The target is a GNAT family N-acetyltransferase from Bacillales, possibly a single domain of it.

Target sequence: MDILYRIASTNDCSEIARLSGQLGYRVEKIQVVERLNKILNLKDNVVIVAEIEGKLIGWIHAHGRYLIESPPYIEIGGLIVDSTYREQKIGKNLVEKCEEWSRISGFKEIRVRTNETRLETLIFYKKIGFENTKSQKVFKKNLILE

The site spans the helical stretch from Lys97 to Ser105, the loop from Gly106 to Lys108, and neighbouring residues including Ile7 and the segment from Leu40 to Ile48. The binder is a 69-residue helical minibinder that starts without a reliable pose on the target.

Starting binder: MTELEEIERLLEREEKGEGVSKEEIARIAEKVYEKKGYSKEILKHYLERFDKDRIKWILESLKEILEEN

Predicted complex (target, then binder):
């Protein structure tokens, strides 16, 4: 099985939307196009896809974070693997490619935040070398008011 | 000259203000990536987009990659 790992392009929009739909996220193709176009033009961002015979079977998005109180780090913003390919180390390989990019970009640390109720995800990240360090509350305020 | 020695020479030039070209960065980065078996496509993507003020940072990162066991 020959899996290609490559940088995403805007031509990947339909397949990225399809993969996100497999996990119950309803994502319109036009929203993916708009978001991907912006992300692909941002510095300190990378989107890597896994492909077999022209079909996407996974993707990862990561971005740099610059903070006053800590050194900069890369954050994984999303990782999706096609459900029929999960036992083939595709998630691990996507993270490894992301790590390669992170190193040349000058970041010494990579982080991911995930829902603590997703035990399989916690086991996955621990298995590939991530350390569970803390939990955080996430607060939201809508800026588009009446 | 080893990749590590080349990186240290380029770092010295950058610290002296003598300048390091994007081509010099690309050549050493490609050698390091080849030696470590990393993806040249991912490297090329980054090298097409970096600012010149990142040259020292890039050289230090390549050194760390080479020193990884």
């Amino acid at each position: 099985m020959d899996i290609l790992y490559r940088i995403a392009s805007t031509n990947d929009c339909s397949e990225i939307a399809r993969l996100s739909g497999q996990l119950g996220y309803r994502v319109e193709k036009i929203q993916v196009v708009e978001r991907l176009n912006k992300i692909l033009n941002l510095k300190d961002n990378v989107v890597i896809v896994a492909e077999i015979e022209g079909k996407l079977i996974g993707w990862i998005h990561a971005h740099g974070r610059y903070l006053i109180e800590s050194p900069p780090y890369i954050e994984i913003g999303g990782l999706i693997v096609d459900s029929t390919y999960r036992e083939q180390k595709i998630g691990k390989n996507l993270v490894e490619k992301c790590e390669e990019w992170s190193r040349i970009s000058g970041f010494k640390e990579i982080r991911v935040r995930t829902n603590e109720t997703r035990l399989e995800t916690l086991i996955f990240y621990k298995k590939i070398g991530f350390e569970n360090t803390k939990s955080q509350k996430v607060f939201k305020k809508n800026l588009i008011l009446e | 000259m080893t990749e590590l020695e080349e990186i240290e020479r380029l770092l010295e030039r950058e610290e002296k203000g003598e300048g390091v070209s994007k081509e010099e960065i690309a050549r050493i980065a490609e050698k390091v990536y080849e030696k470590k078996g990393y993806s040249k496509e991912i490297l090329k993507h980054y090298l097409e987009r970096f600012d010149k003020d990142r040259i020292k940072w890039i050289l230090e990162s390549l050194k760390e990659i080479l020193e990884e066991n």

All structures and binding effects here come from computation, not laboratory measurement. Edited positions always belong to the binder.

## Position 61

Ser61, in helix 4, has no dependable contacts yet. What is the expected binding outcome of p.Ser61Asn? Probably little change, so the starting design remains the current lead. Asn61 hydrogen-bonds to the target's backbone at Arg103 and Ile104 and rests against Gly106, but this alone seems insufficient.

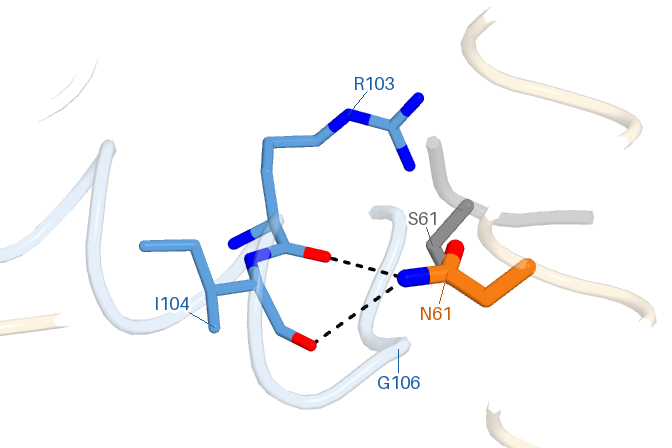
The p.Ser61Asn edit near target Arg103, Ile104 and Gly106, with the old side chain gray, the new one orange and target residues blue. The close-ups each come from a single predicted structure, whose polar contacts are dashed; the text counts only contacts that most of the models share.

## Positions 41, 46 and 51

Glu41 and Tyr46 lie in helix 3 and Asp51 in a loop, all without established partners. Which way do p.Glu41Asn, p.Tyr46Asn and p.Asp51Leu shift predicted affinity? Downward, and they are dropped. This mutant also lacks a credible pose, so contacts cannot explain the decline.

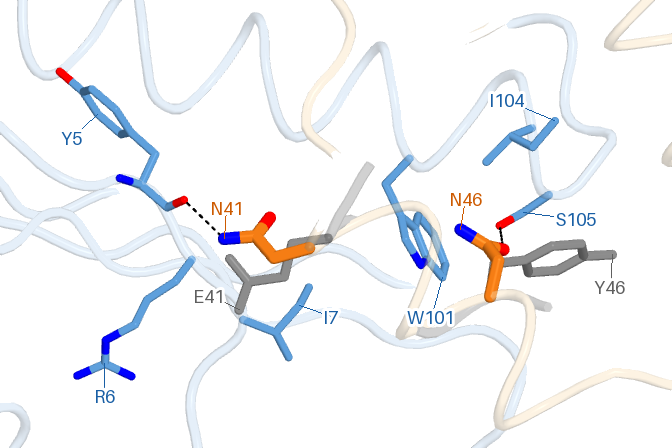
The p.Tyr46Asn and p.Glu41Asn edits, with target Ile7, Trp101 and Ile104.

## Positions 57 and 61

Neither Trp57 nor Ser61 in helix 4 has a settled partner. What do p.Trp57Asn and p.Ser61Asn together do to affinity? They raise it greatly in the prediction, and this mutant becomes the current lead.

Asn57 hydrogen-bonds to the backbone of target Gly106 and lies against Lys108. Asn61 bonds to the target's backbone at Arg103 and Phe107, and also to Lys108. Amides can donate and accept hydrogen bonds, which plausibly suits the exposed backbone at a helix end. Since Asn61 alone did little, replacing Trp57 matters, by itself or in combination.

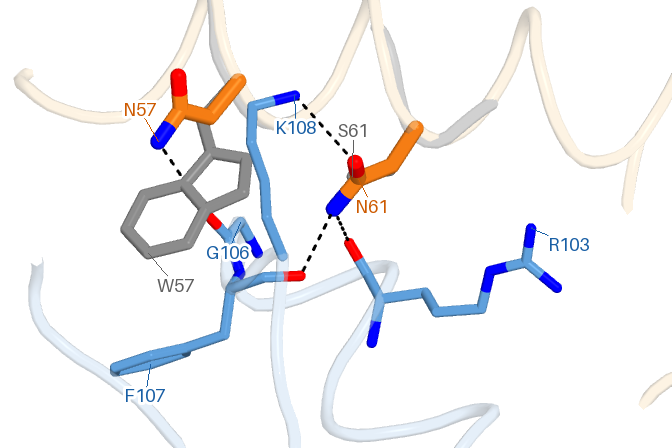
The p.Trp57Asn and p.Ser61Asn edits near target Arg103 and Gly106 to Lys108, with the old binder laid onto the new pose.

## Positions 38, 49 and 57

In the binder's loops, Tyr38 touches target Glu100 and Arg49 bonds to the backbone of target Leu40, while Asn57 holds target Gly106. What should we expect from p.Tyr38Phe, p.Arg49Phe and p.Asn57Pro? Probably much weaker binding, so none is kept.

Phe38 keeps its contact, Phe49 leans on target Lys43, and Pro57 still touches Gly106. Both hydrogen bonds vanish, and proline may distort helix 4, though the causes cannot be separated. A new salt bridge from binder Asp51 to Lys43 does not compensate.

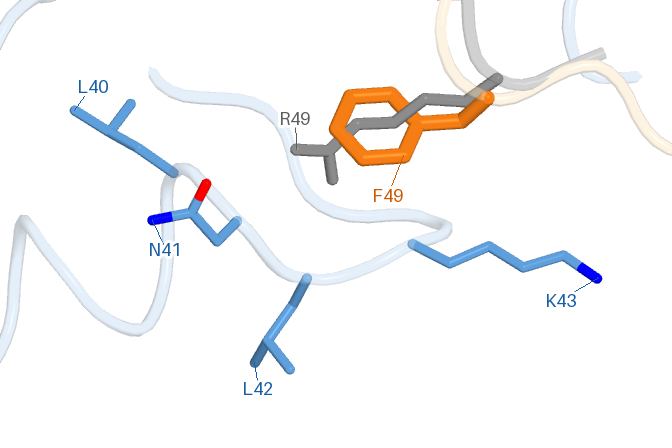
The p.Arg49Phe edit beside target Leu40 to Lys43.

## Position 45

His45, in helix 3, contacts target Ile7. In which direction does p.His45Tyr move affinity? Upward, the prediction says, and this mutant becomes the current lead. Tyr45 nestles against target Ile7, Val46 and Trp101 and hydrogen-bonds to the backbone of Asn45. The larger ring probably fills this hydrophobic patch better while its hydroxyl finds a polar partner.

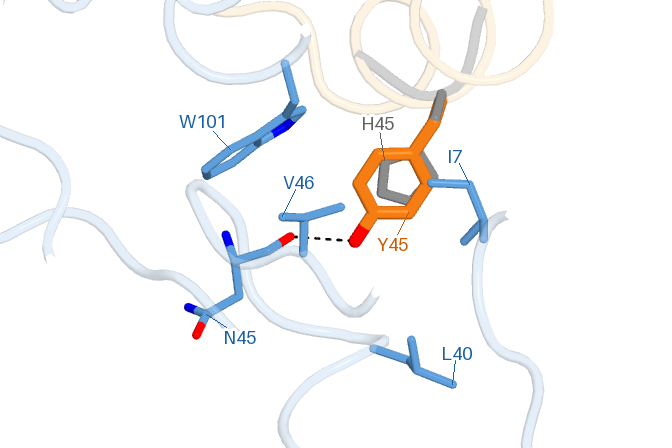
The p.His45Tyr edit among target Ile7, Asn45, Val46 and Trp101.

## Positions 38 and 39

Tyr38 rests on target Glu100, and the backbone of loop neighbour Ser39 bonds to that same residue. What do p.Tyr38Lys and p.Ser39Asp do to affinity? They sharply reduce it in the prediction and are discarded.

Lys38 only grazes Glu100, and Asp39 forms a salt bridge with target Lys97. Binder Tyr33 and Ile42 lose hold of Glu100, and binder Glu41 leaves target Ile7. Placing an acid beside Glu100 may unsettle this region, although both edits could contribute.

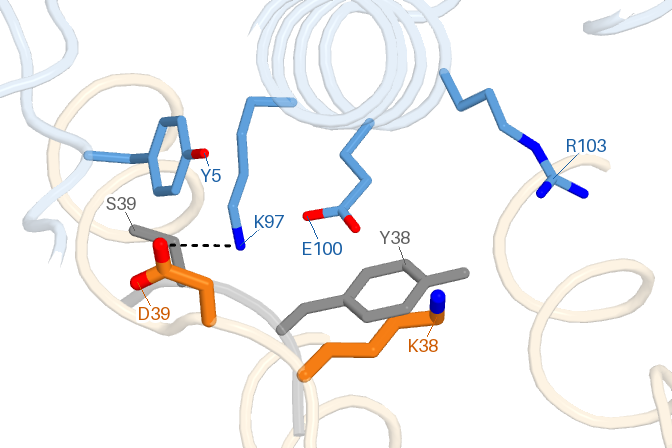
The p.Ser39Asp and p.Tyr38Lys edits near target Lys97 and Glu100.

## Positions 25, 44 and 58

Ile25 in helix 2 and Lys44 in helix 3 make no lasting target contact, while Ile58 in helix 4 touches target Ile104. What is the expected outcome of p.Ile25Phe, p.Lys44Glu and p.Ile58Ser? Probably improved binding, and all three enter the current lead.

Phe25 reaches Ile104, as does binder Leu62, and Ser58 hydrogen-bonds to the target's backbone at Ile104 and Gly106. Glu44 stays out of contact, and binder Asp51 now sits near the like-charged target Asp44. Better burial of Ile104 and the backbone bonds are plausible reasons, but no edit earns individual credit.

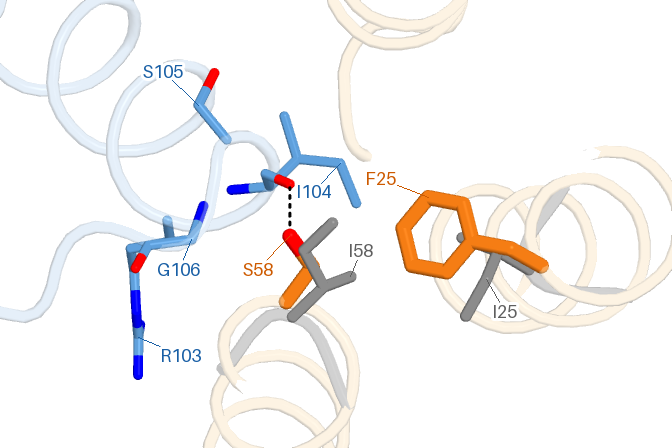
The p.Ile58Ser and p.Ile25Phe edits around target Arg103 to Gly106.

## Position 38

Tyr38 still lies against target Glu100. Which way does p.Tyr38Met shift affinity? Likely neither way, and the current lead stands. Met38 keeps the contact, while binder Tyr33 trades its bond to Glu100's backbone for simple packing. An aromatic ring appears unnecessary at 38.

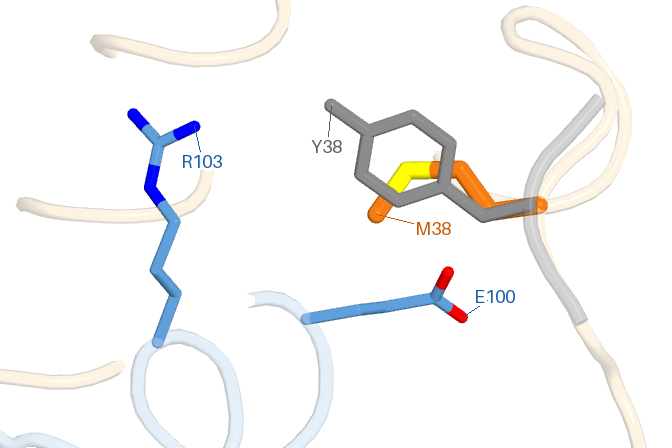
The p.Tyr38Met edit beside target Glu100 and Arg103.

## Position 65

Ile65, in helix 4, leans on target Arg103. What does p.Ile65Val do to affinity? It leaves the prediction about level and is not adopted. The shorter valine scarcely reaches Arg103. Binder Glu68 loses its salt bridge to that arginine, while Asp51's unfavourable approach to target Asp44 also disappears. These effects may be small or may cancel.

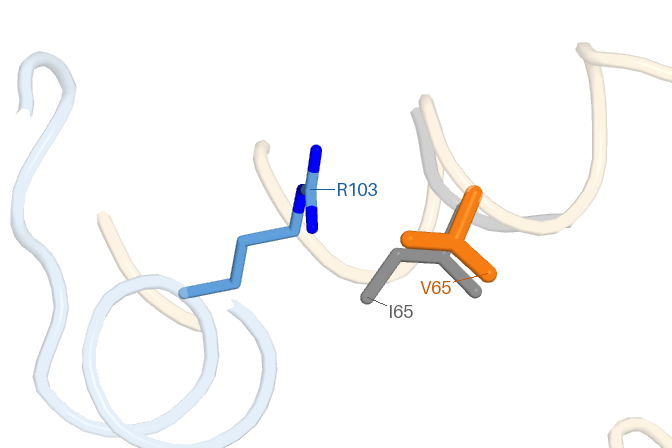
The p.Ile65Val edit beside target Arg103.

## Positions 25, 64 and 68

Phe25 covers target Ile104; in helix 4, Glu64 brushes target Arg103 and Glu68 pairs with its charge. What should we expect from p.Phe25Trp, p.Glu64Pro and p.Glu68Leu? Probably diminished binding, so they are set aside.

Trp25 still meets Ile104, but Pro64 and Leu68 have no stable partner, and binder Tyr38 and Ser39 let go of target Glu100. Proline within a helix is a reasonable suspect, though the bulkier ring and lost salt bridge may contribute.

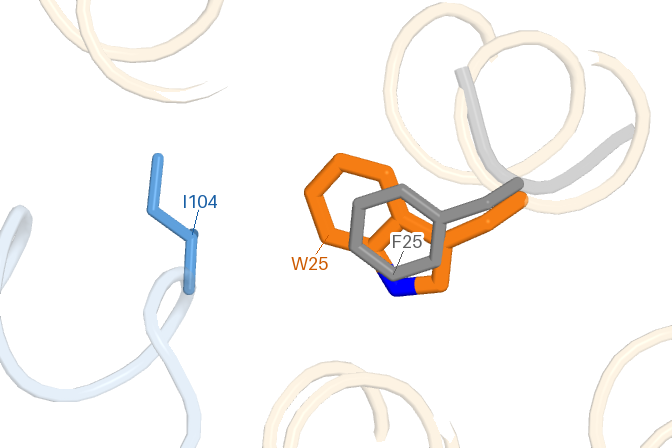
The p.Phe25Trp edit beside target Ile104.

## Position 57

Asn57 bonds to the backbone of target Gly106 and touches Lys108. In which direction does p.Asn57Tyr move predicted affinity? Neither, appreciably, and Asn57 stays. Tyr57 lies against both residues without that bond, while binder Arg54 picks up one to Gly106's backbone, perhaps compensating. Since a ring fits here, bulk alone cannot readily explain why replacing Trp57 helped.

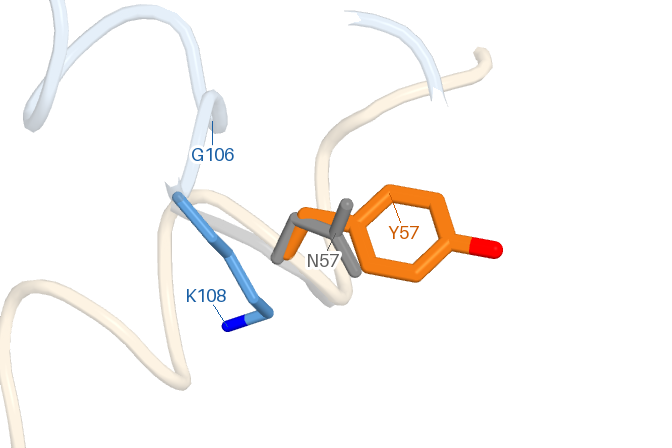
The p.Asn57Tyr edit beside target Gly106 and Lys108.

## Position 65 again

Ile65 rests against target Arg103. What does p.Ile65Trp do to affinity? Little, according to the prediction, so the current lead is unchanged. Trp65 makes no persistent target contact. Elsewhere binder Arg54 gains contact with target Ser105, while Ser39 loses its bond to target Glu100. With valine also tolerated, packing at 65 seems to contribute little.

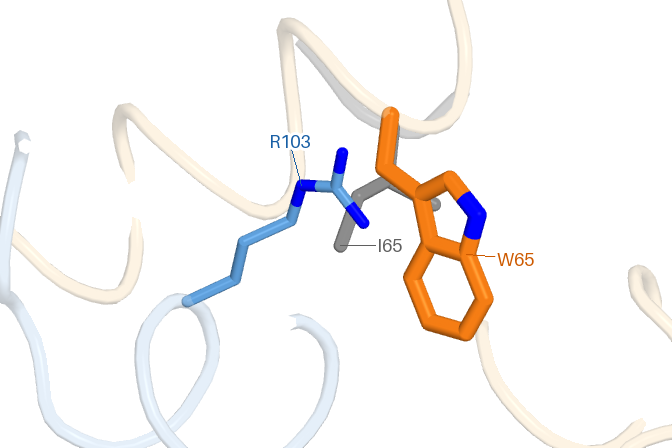
The p.Ile65Trp edit near target Arg103.

## Position 33

Tyr33, in helix 2, bonds to the backbone of target Glu100 and touches Ile104. What is the expected outcome of p.Tyr33Ile? Probably similar binding, and the edit is not kept. Ile33 barely reaches Ile104, and binder Phe25, Leu43 and Leu62 lose contact with it, while Tyr38 gains a hydrogen bond to target Arg103. The contacts do not explain why so much loss is tolerated.

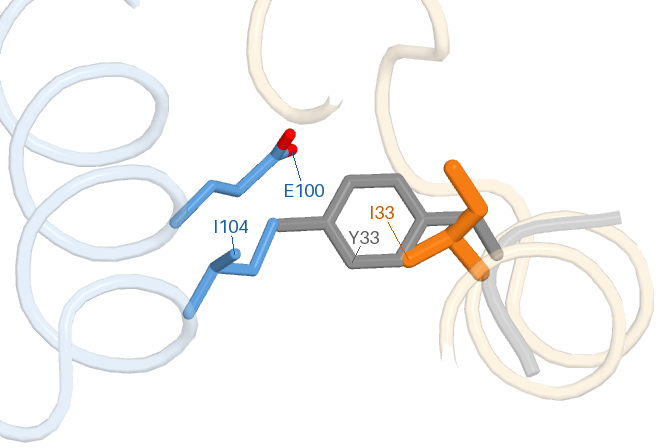
The p.Tyr33Ile edit near target Glu100 and Ile104.

## Positions 7 and 38

The binder's Ile7, in helix 1, has no regular target contact, while Tyr38 touches target Glu100. Which way do p.Ile7Val and p.Tyr38Lys shift affinity? Likely neither way, and neither is retained. Val7 remains out of contact and Lys38 lies along Glu100, its long chain apparently replacing the ring adequately.

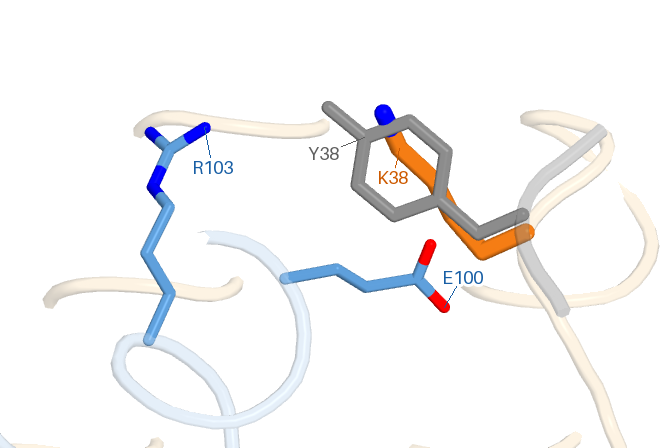
The p.Tyr38Lys edit of this paired mutant, with target Glu100 and Arg103.

## Position 38 again

Tyr38 is still in place against target Glu100. What does p.Tyr38Lys alone do to affinity? It leaves predicted affinity about the same, and Tyr38 stays. Lys38 touches Glu100 without forming a salt bridge. This points to Asp39, alone or paired with lysine, as the cause of the earlier steep drop, though that mutant came from an earlier lead.

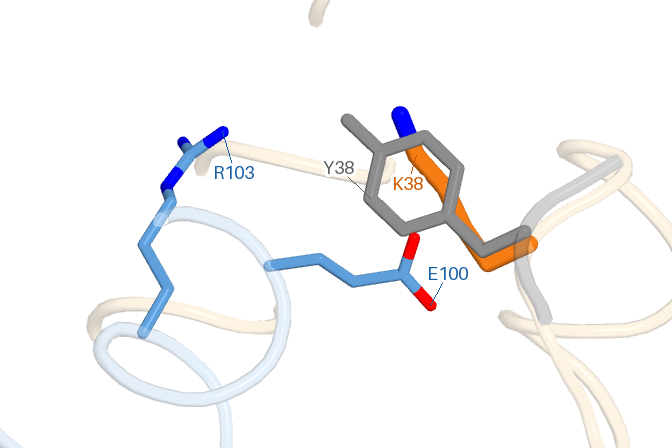
The p.Tyr38Lys edit with target Glu100 and Arg103.

## Positions 25, 42 and 46

Phe25 meets target Ile104. In helix 3, Ile42 contacts target Lys97, Glu100 and Trp101, and Tyr46 covers target Ile104 and Ser105. What should we expect from p.Phe25Tyr, p.Ile42Met and p.Tyr46Ser? Probably weaker binding, so all are dropped.

Tyr25 bonds to Ile104's backbone, Met42 leaves Lys97 and spreads to target Ile7, Ile48 and Ile104, and Ser46 bonds to Ser105 while still touching Ile104. Binder Tyr38 and Ser39 release Glu100. The new contacts may not repay the lost ring at 46, but no edit is isolated.

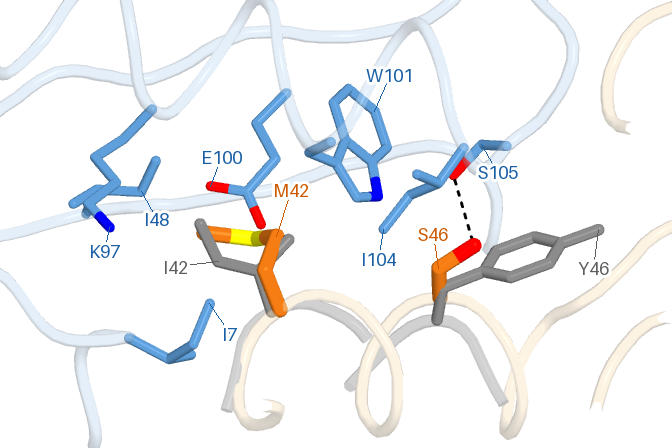
The p.Ile42Met and p.Tyr46Ser edits among target Ile7, Ile48, Trp101, Ile104 and Ser105.

## Position 58

Ser58 bonds to the target's backbone at Ile104 and Gly106. In which direction does p.Ser58Tyr move predicted affinity? Steeply downward, and Ser58 stays. The mutant has no trustworthy pose. This spot accommodated isoleucine and serine, but tyrosine is probably too large to sit so close to the target's backbone.

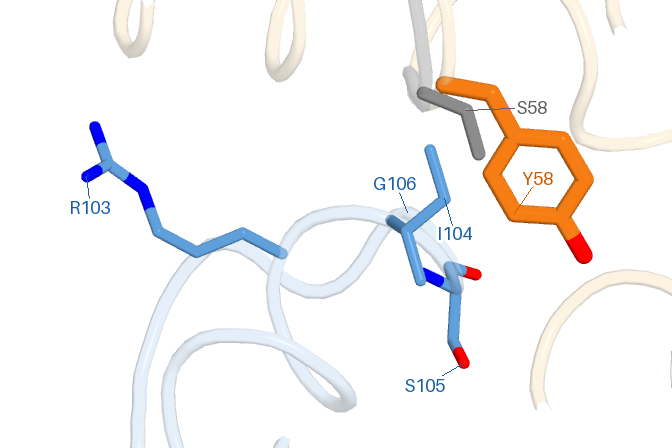
The p.Ser58Tyr edit near target Arg103 to Gly106, with the mutant laid onto the earlier design's pose.

## Positions 61 and 68

Asn61 bonds to target Lys108 and the backbone of Arg103 and Phe107, while Glu68 forms a salt bridge with Arg103. What do p.Asn61Met and p.Glu68Trp do to affinity? They greatly reduce it in the prediction and are discarded. No reliable pose remains. Methionine cannot reproduce the amide's bonds, and the salt bridge was dispensable in the Val65 mutant, so position 61 is the likelier cause, though tryptophan may also interfere.

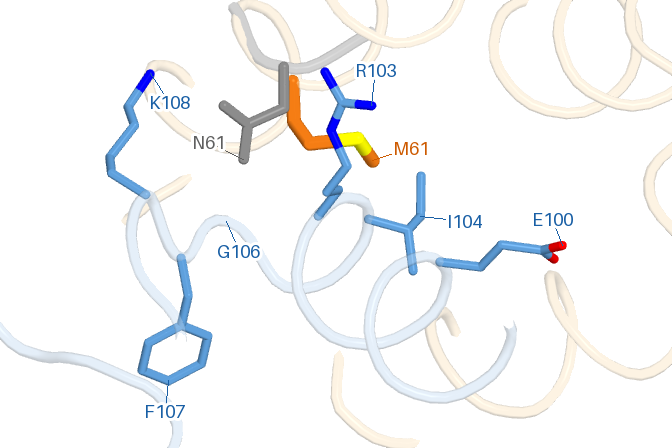
The p.Asn61Met edit near target Arg103, Phe107 and Lys108, with the mutant laid onto the earlier design's pose.

## What the target asks of a binder

The best design carries p.Ile25Phe, p.Lys44Glu, p.His45Tyr, p.Trp57Asn, p.Ile58Ser and p.Ser61Asn. Its modelled interface is confident, and its predicted binding far exceeds the start's.

Final binder: MTELEEIERLLEREEKGEGVSKEEFARIAEKVYEKKGYSKEILEYYLERFDKDRIKNSLENLKEILEEN

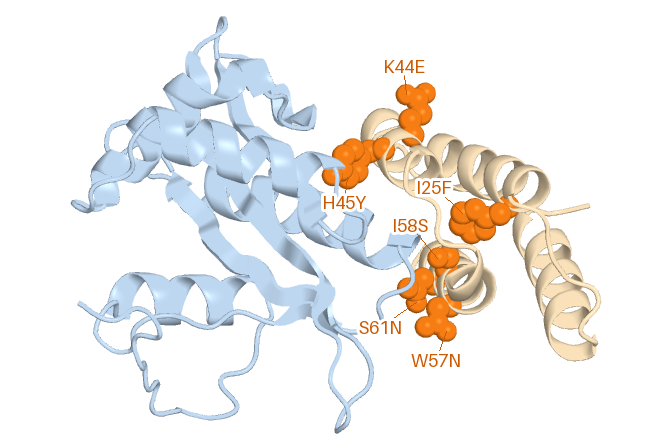
The final complex, with the target pale blue, the binder pale orange and side chains that differ from the start as orange spheres.

The predictions favor compact polar side chains where helix 4 meets the target's backbone from Arg103 to Phe107: serine at 58 and asparagine at 61, with asparagine or tyrosine at 57. They favor tyrosine at 45 against target Ile7, Val46 and Trp101. Binder Phe25, Ile42 and Tyr46 add hydrophobic cover around target Trp101 and Ile104, although their individual worth is untested. Positions 33, 38 and 65 tolerate the single substitutions tried.

The clearest thing to avoid is a large ring at 58. With less certainty, because the edits came in groups, the predictions also disfavor losing the amide at 61, proline in helix 4, an acid at 39 beside target Glu100, and a small polar residue at 46.